# Tuning a minibinder against glycine cleavage system H protein

On one face of the glycine cleavage system H protein from *Synechococcus* sp., a phenylalanine and a valine form a small hydrophobic patch, bordered by acidic side chains from the surrounding strands, loops and helices. This was the surface covered by a 66-residue helical minibinder. All structures were predicted, and each mutation's effect on binding was judged by computation rather than experiment.

Target sequence: MALTFPAELRYADSHEYAGPSDEGIKVGISAFAVDQLGDIVFVELPEVGASIEKGSSFGTVESVKAVEEMYAPVSGTVVAANQAVIDTPELLQNDPYQEGWLLKITPADPSQMEQLMDATSYSAKVEGGS

Starting binder: PSEEEFRRMFQGMTPRQVRIAMRITVDALWALNRARGRLSKRDFRYIKRNLKMIYRVLDEVLEEKQ

Modelled complex:
Amino acid sequence: MALTFPAELRYADSHEYAGPSDEGIKVGISAFAVDQLGDIVFVELPEVGASIEKGSSFGTVESVKAVEEMYAPVSGTVVAANQAVIDTPELLQNDPYQEGWLLKITPADPSQMEQLMDATSYSAKVEGGS
Amino acid sequence: PSEEEFRRMFQGMTPRQVRIAMRITVDALWALNRARGRLSKRDFRYIKRNLKMIYRVLDEVLEEKQ
């Protein structure tokens, strides 16, 4: 099955995404990251009100095989963390874009979005063998 | 039981039985996550570590059979 990378989102080299939402910038991990992890069993996220810095860890995702840090694609302040995913990690595994979003943030520097890959570039990177 | 005792036990199972055990182990990890607030940190980590070890050994045995 082919992985999907929504065109409205922008992607980091470390496989996190950022894009528009009804409440600031939506942050999560791509379908490629989910596919690489396999069965996702635990997710840890920062609290509402926390500051996150581009390139720094904001949380962890744990599968049956590995524990991975997730890195902030852009800097900002957390206005929502998806408690449903914390309680039911299967949501992230099944749909990382709609039900499986992780954070919504108020961006500290909107220009950081320009530094991320668009969907076409990201797709070429991950499906082209990297 | 030790990791080696689990491995010997799983090696005697069919590939289908191993896959079923792997699915059960994932379900157990999900149940553990739901129970996190009702467990001490020590008990949670202990149970998690053992379930992940069991899954890993099942997966390795499955690889050997294919």
């Amino acid at each position: 099955m082919a992985l999907t990378f929504p065109a409205e989102l922008r992607y980091a080299d470390s496989h996190e995404y950022a894009g528009p939402s009804d409440e600031g910038i939506k942050v999560g991990i791509s379908a490629f990251a989910v596919d690489q992890l396999g069965d996702i069993v635990f997710v840890e996220l920062p609290e509402v009100g926390a500051s996150i810095e581009k390139g720094s860890s904001f949380g962890t995702v744990e599968s049956v095989k590995a524990v991975e840090e997730m890195y902030a694609p852009v800097s900002g302040t957390v206005v929502a963390a998806n408690q449903a995913v914390i309680d039911t990690p299967e949501l992230l595994q099944n749909d990382p874009y709609q039900e499986g979003w992780l954070l919504k943030i108020t961006p500290a520097d909107p220009s950081q979005m320009e530094q991320l890959m668009d969907a076409t570039s990201y797709s070429a990177k991950v499906e082209g063998g990297s | 039981p030790s990791e080696e005792e689990f491995r010997r036990m799983f090696q005697g199972m069919t590939p289908r039985q191993v896959r079923i055990a792997m699915r059960i182990t994932v379900d157990a990890l999900w149940a553990l996550n739901r129970a996190r607030g009702r467990l001490s940190k020590r008990d949670f980590r202990y149970i998690k570590r053992n379930l992940k070890m069991i899954y890993r050994v099942l997966d390795e045995v499955l690889e050997e059979k294919q």

The binder's second helix lay across target Val41 and Phe42 and reached the helical stretch from Ile86 to Glu90. Its third helix faced target Phe42, Glu62 and the loop residue Val64. Each mutant was made from the best design so far and compared with it.

## 1. Lys52Leu

Lys52Leu left the binder's predicted hold on the target tighter than that of the starting design. The lysine, in helix 3, had formed a salt bridge with target Glu62, hydrogen-bonded to the backbone of Ser63 and rested against Val64. Leucine only grazed Glu62 and Val64, and binder Lys48 stopped packing against Glu62 while keeping its salt bridge.

These losses did not explain the gain. Possibly leucine stabilized the helix, or spared the cost of stripping water from another lysine. The mutation was carried forward.

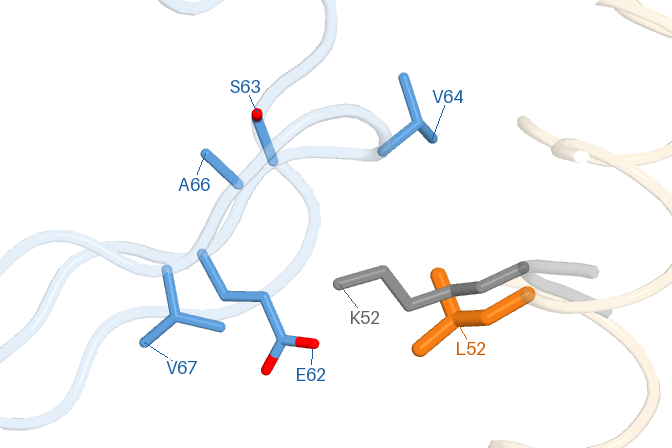
Lys52Leu, with the old side chain in gray, the new one in orange, and target Glu62, Ser63, Val64, Ala66 and Val67 in blue. Here and below, any dashes link polar atoms that lie close in one sampled model; the text follows the consensus of the predictions, so the two can differ.

## 2. Tyr55Val

With Tyr55Val in place, the modelled binder appeared to fall far short of the best design so far. Both side chains reached from helix 3 to target Val64. Elsewhere, binder Asp59 and Glu63 gained salt bridges to target Lys65, while binder Asn33 lost contact with target Pro89. Valine's small, branched side chain may have been a poor substitute for a broad ring, a cost the new charge pairs apparently could not cover.

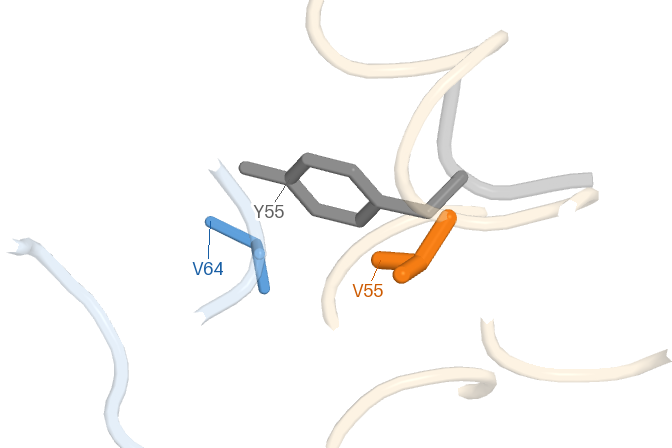
Tyr55Val beside target Val64.

## 3. Asn33Asp

Our model estimated that Asn33Asp sharply diminished binding. Asn33, in helix 2, had nestled against target Phe42 and Pro89 and hydrogen-bonded to the backbone of Ile86 and Asp87. The mutant could not be placed reliably on the target. Aspartate has nearly the same shape, but it lacks the amide's hydrogen-bond donor and would bring a negative charge near target Asp87. Either change could have been responsible.

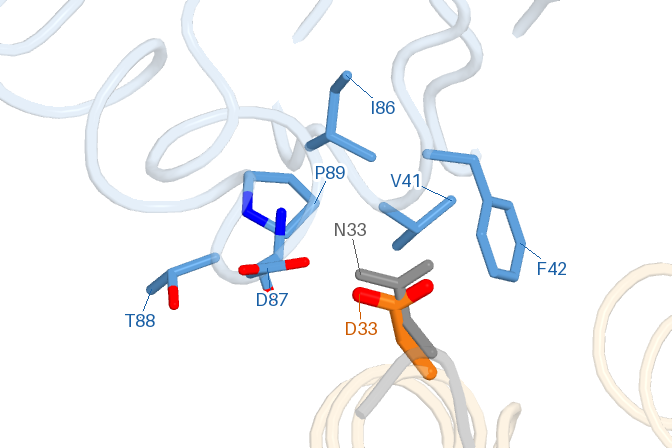
Asn33Asp with target Val41, Phe42 and Ile86 through Pro89.

## 4. Tyr55Met

The Tyr55Met mutant's predicted affinity sank below that of the best design so far. Methionine still leaned on target Val64 from helix 3, so the contacts offered no clear cause. A flexible chain may have covered that loop less effectively than a rigid ring.

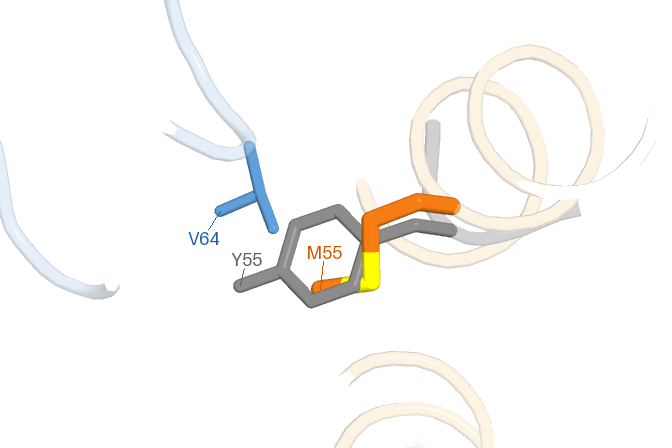
Tyr55Met next to target Val64.

## 5. Lys48Leu

Given Lys48Leu, the binder was expected to bind much worse. Lys48, in helix 3, had lain against target Phe42 while pairing its charged tip with Glu62. With leucine, no trustworthy binding arrangement emerged. Lysine probably suited this boundary between greasy and acidic surface because it offers both a hydrocarbon stem and a positive charge, whereas leucine supplies only hydrocarbon.

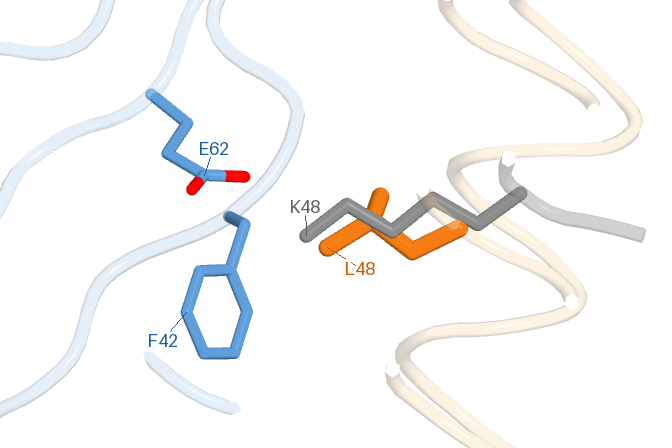
Lys48Leu with target Phe42 and Glu62.

## 6. Asn33Leu

The Asn33Leu mutant showed far poorer computed binding. Leucine preserved the packing from helix 2 onto target Phe42 and Pro89, but gave up the hydrogen bonds to the backbone of Ile86 and Asp87. This suggested that filling the space was insufficient, and that much of asparagine's value lay in its polar bonds.

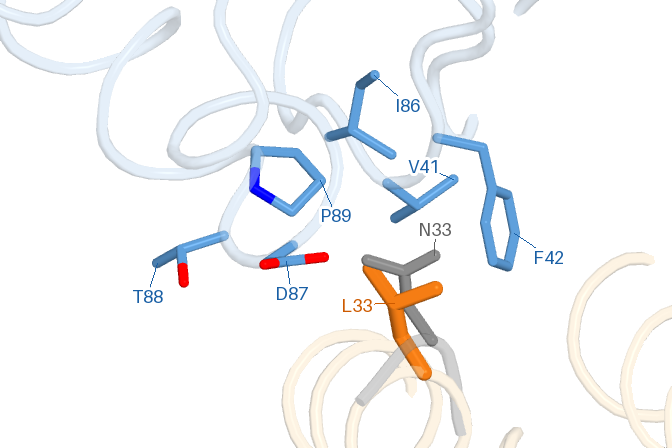
Asn33Leu among target Val41, Phe42 and Ile86 through Pro89.

## 7. Arg45Glu

Arg45Glu left the predicted grip on the target much looser. Arg45, in helix 3, had made no consistent contact with the target, yet the mutant's position in the complex became uncertain. Direct contacts could not account for this. Reversing a charge may have weakened longer-range attraction to the acidic surface, or disturbed the binder itself.

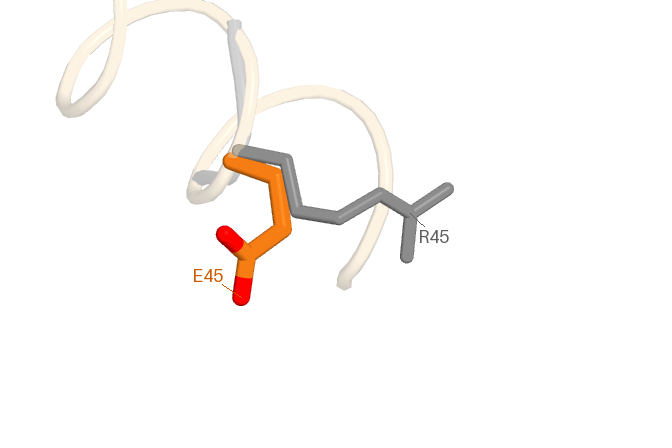
Arg45Glu overlaid on the earlier design's pose, with no target residue near enough to draw.

## 8. Leu29Ala

With Leu29Ala, the binder was predicted to underperform the best design so far by a wide margin. Leucine had reached from helix 2 to both Val41 and Phe42 of the target, whereas alanine reached only Val41. The shorter side chain probably left a gap over the hydrophobic patch.

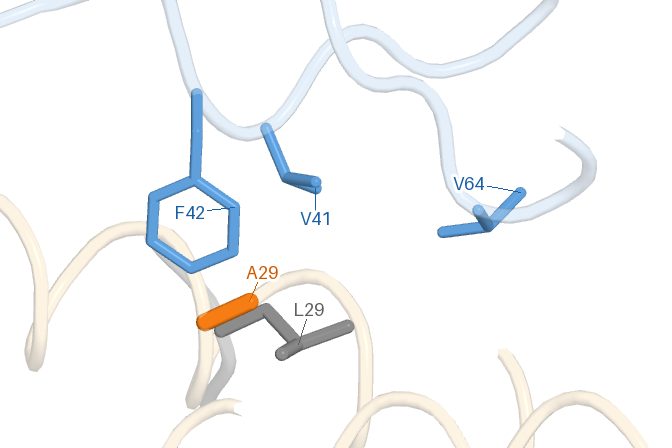
Leu29Ala facing target Val41, Phe42 and Val64.

## 9. Leu32Tyr

The calculations indicated that Leu32Tyr reduced binding. Leu32, in helix 2, had only brushed target Phe42, and tyrosine found no lasting contact at all. Even that light touch may have helped, or the larger ring may have fitted awkwardly at the edge of the interface.

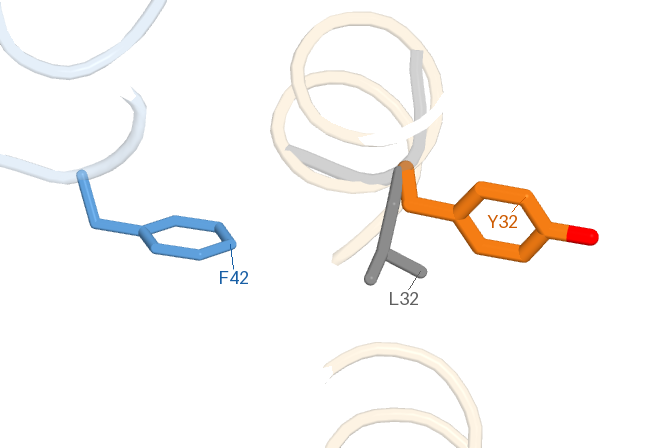
Leu32Tyr near target Phe42.

## 10. Lys48His

The Lys48His mutant's modelled affinity dropped far below that of the best design so far. Lysine's packing on target Phe42 and salt bridge to Glu62 gave way to glancing contacts with those residues and Val41. Histidine is shorter and mostly uncharged at neutral pH, so it probably could not do lysine's double job.

The changes spread beyond helix 3. Binder Leu29 and Asn33 came away from target Phe42, and Asn33 traded its hydrogen bond to the target backbone at Ile86 for one at Val41. New packing of binder Arg36 on target Phe42, and binder Leu52 on target Val64, apparently did not compensate.

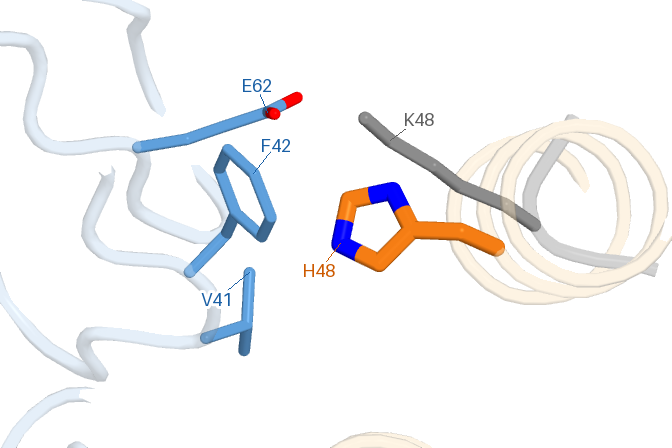
Lys48His with target Val41, Phe42 and Glu62.

## 11. Asn33Ile

With Asn33Ile, the prediction was that the binder would bind far worse. No dependable model of the complex emerged. Isoleucine's side chain cannot reproduce asparagine's hydrogen bonds to the backbone of target Ile86 and Asp87. Like aspartate and leucine, it lacks a hydrogen-bond donor, the simplest explanation for their shared outcome at this helix 2 position.

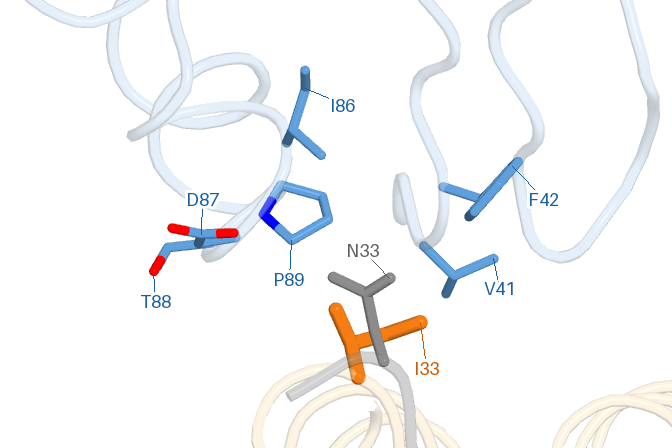
Asn33Ile alongside target Val41, Phe42 and Ile86 through Pro89.

## 12. Trp30Arg

The Trp30Arg mutant showed better predicted binding. Tryptophan, in helix 2, had hydrogen-bonded to the backbone of target Ile40 and lain against Val41 and Glu90. Arginine kept the backbone bond and the Glu90 packing, and added a salt bridge to Glu90 and a hydrogen bond to target Gln93. The Val41 contact disappeared, as did that between binder Asn33 and target Pro89.

Arginine's long, positive side chain, rich in hydrogen-bond donors, probably suited this acidic rim better. Trp30Arg joined Lys52Leu in the best design so far.

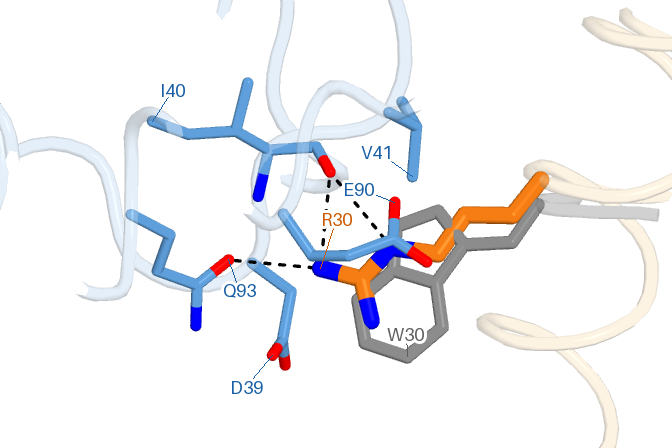
Trp30Arg with target Asp39, Ile40, Val41, Glu90 and Gln93.

## 13. Arg34Asn

Arg34Asn loosened the binder's computed hold on the target. Arg34, in helix 2, had skimmed target Asp87 and Glu90, while asparagine kept only a faint contact with Asp87. A positive charge near these acids may have been useful even without a stable salt bridge.

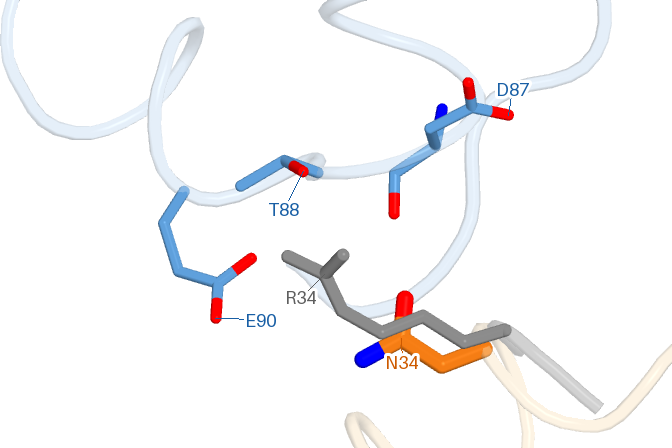
Arg34Asn near target Asp87, Thr88 and Glu90.

## 14. Arg30Tyr

Carrying Arg30Tyr, the modelled binder trailed the best design so far by a long way. Tyrosine sat against target Val41 and Glu90, much as tryptophan had, but lost arginine's salt bridge to Glu90 and its hydrogen bonds to Gln93 and the Ile40 backbone. This helix 2 position seemed to reward well-placed polar bonds more than aromatic packing.

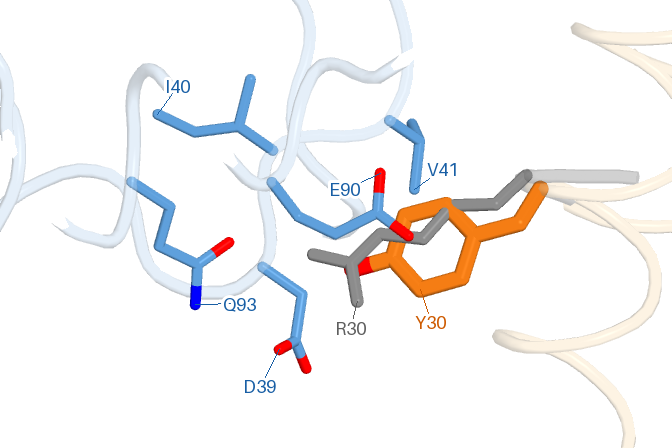
Arg30Tyr among target Asp39, Ile40, Val41, Glu90 and Gln93.

## 15. Phe44Asn

Our model estimated that Phe44Asn greatly weakened binding. The phenylalanine in helix 3 had pressed against target Phe42, whereas asparagine made no persistent contact. Swapping the ring for a small polar group likely uncovered part of the hydrophobic patch.

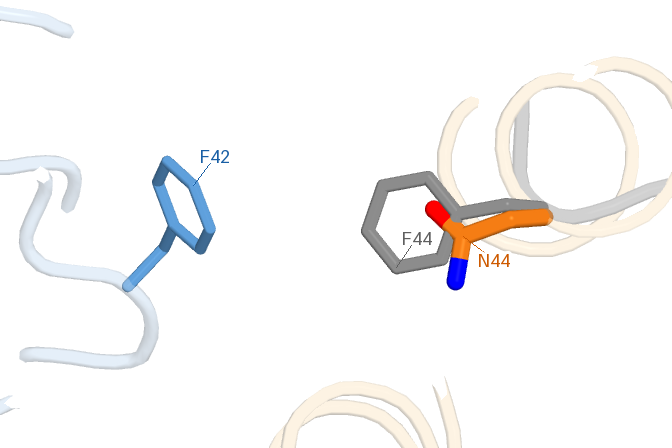
Phe44Asn beside target Phe42.

## 16. Tyr55Ser

The Tyr55Ser mutant's expected affinity fell below that of the best design so far. Serine still touched target Val64 from helix 3, and binder Arg30 gained a salt bridge to target Asp39. As with valine and methionine, losing tyrosine's broad ring may have mattered, though the contacts explained neither the drop nor why valine's had been larger.

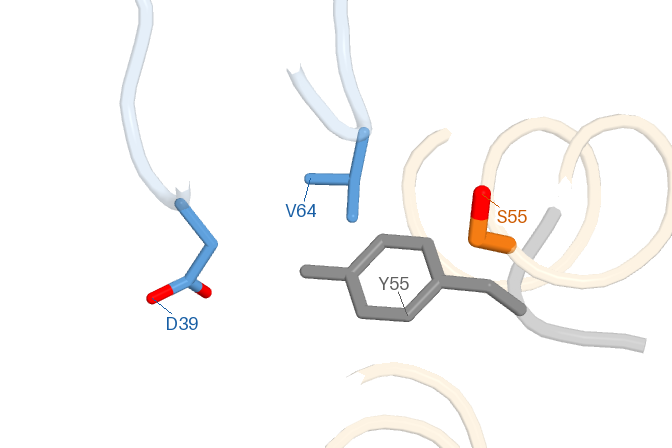
Tyr55Ser with target Asp39 and Val64.

## 17. Leu29Tyr

Once Leu29Tyr was made, the binder was predicted to bind much worse. Leucine had fitted between helix 2 and target Val41 and Phe42, but the mutant could not be positioned with any certainty. Tyrosine was probably too bulky or too polar for a site where alanine had seemed too small.

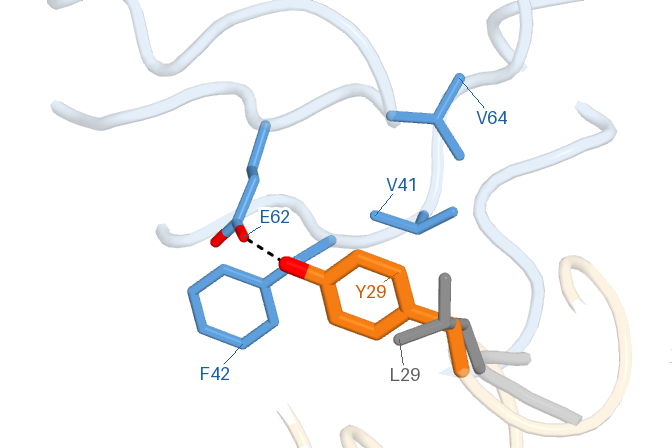
Leu29Tyr with target Val41, Phe42, Glu62 and Val64.

## What this target wants from a binder

The best design overall combined Lys52Leu and Trp30Arg. It was predicted to bind far better than the starting design, and its interface was modelled with confidence.

Final binder: PSEEEFRRMFQGMTPRQVRIAMRITVDALRALNRARGRLSKRDFRYIKRNLLMIYRVLDEVLEEKQ

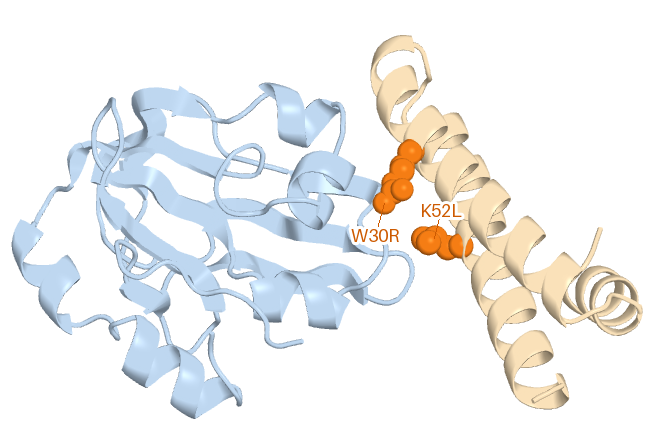
The final complex, with the target in pale blue, the binder in pale orange, and the side chains from Trp30Arg and Lys52Leu as orange spheres.

The predictions favored a well-fitted hydrophobic center: binder Leu29 on target Val41 and Phe42, and binder Phe44 on the same Phe42. Near target Val64, they preferred tyrosine at binder position 55, and leucine over lysine at 52.

Around that center, they favored specific polar partners. Binder Asn33 bonded to the backbone of target Ile86 and Asp87, binder Lys48 spanned target Phe42 and Glu62, and binder Arg30 engaged target Glu90, Gln93 and the Ile40 backbone. Binder Val26 and Arg36 met target Asp39 and Glu44, respectively, but were never varied.

The predictions argued against shrinking or enlarging binder Leu29, putting tyrosine at 30 or 32, removing the rings at 44 and 55, or giving up the amide at 33. They also disfavored the replacements that removed positive charge at 34, 45 and 48, even where the original residue made little direct contact with this acidic target.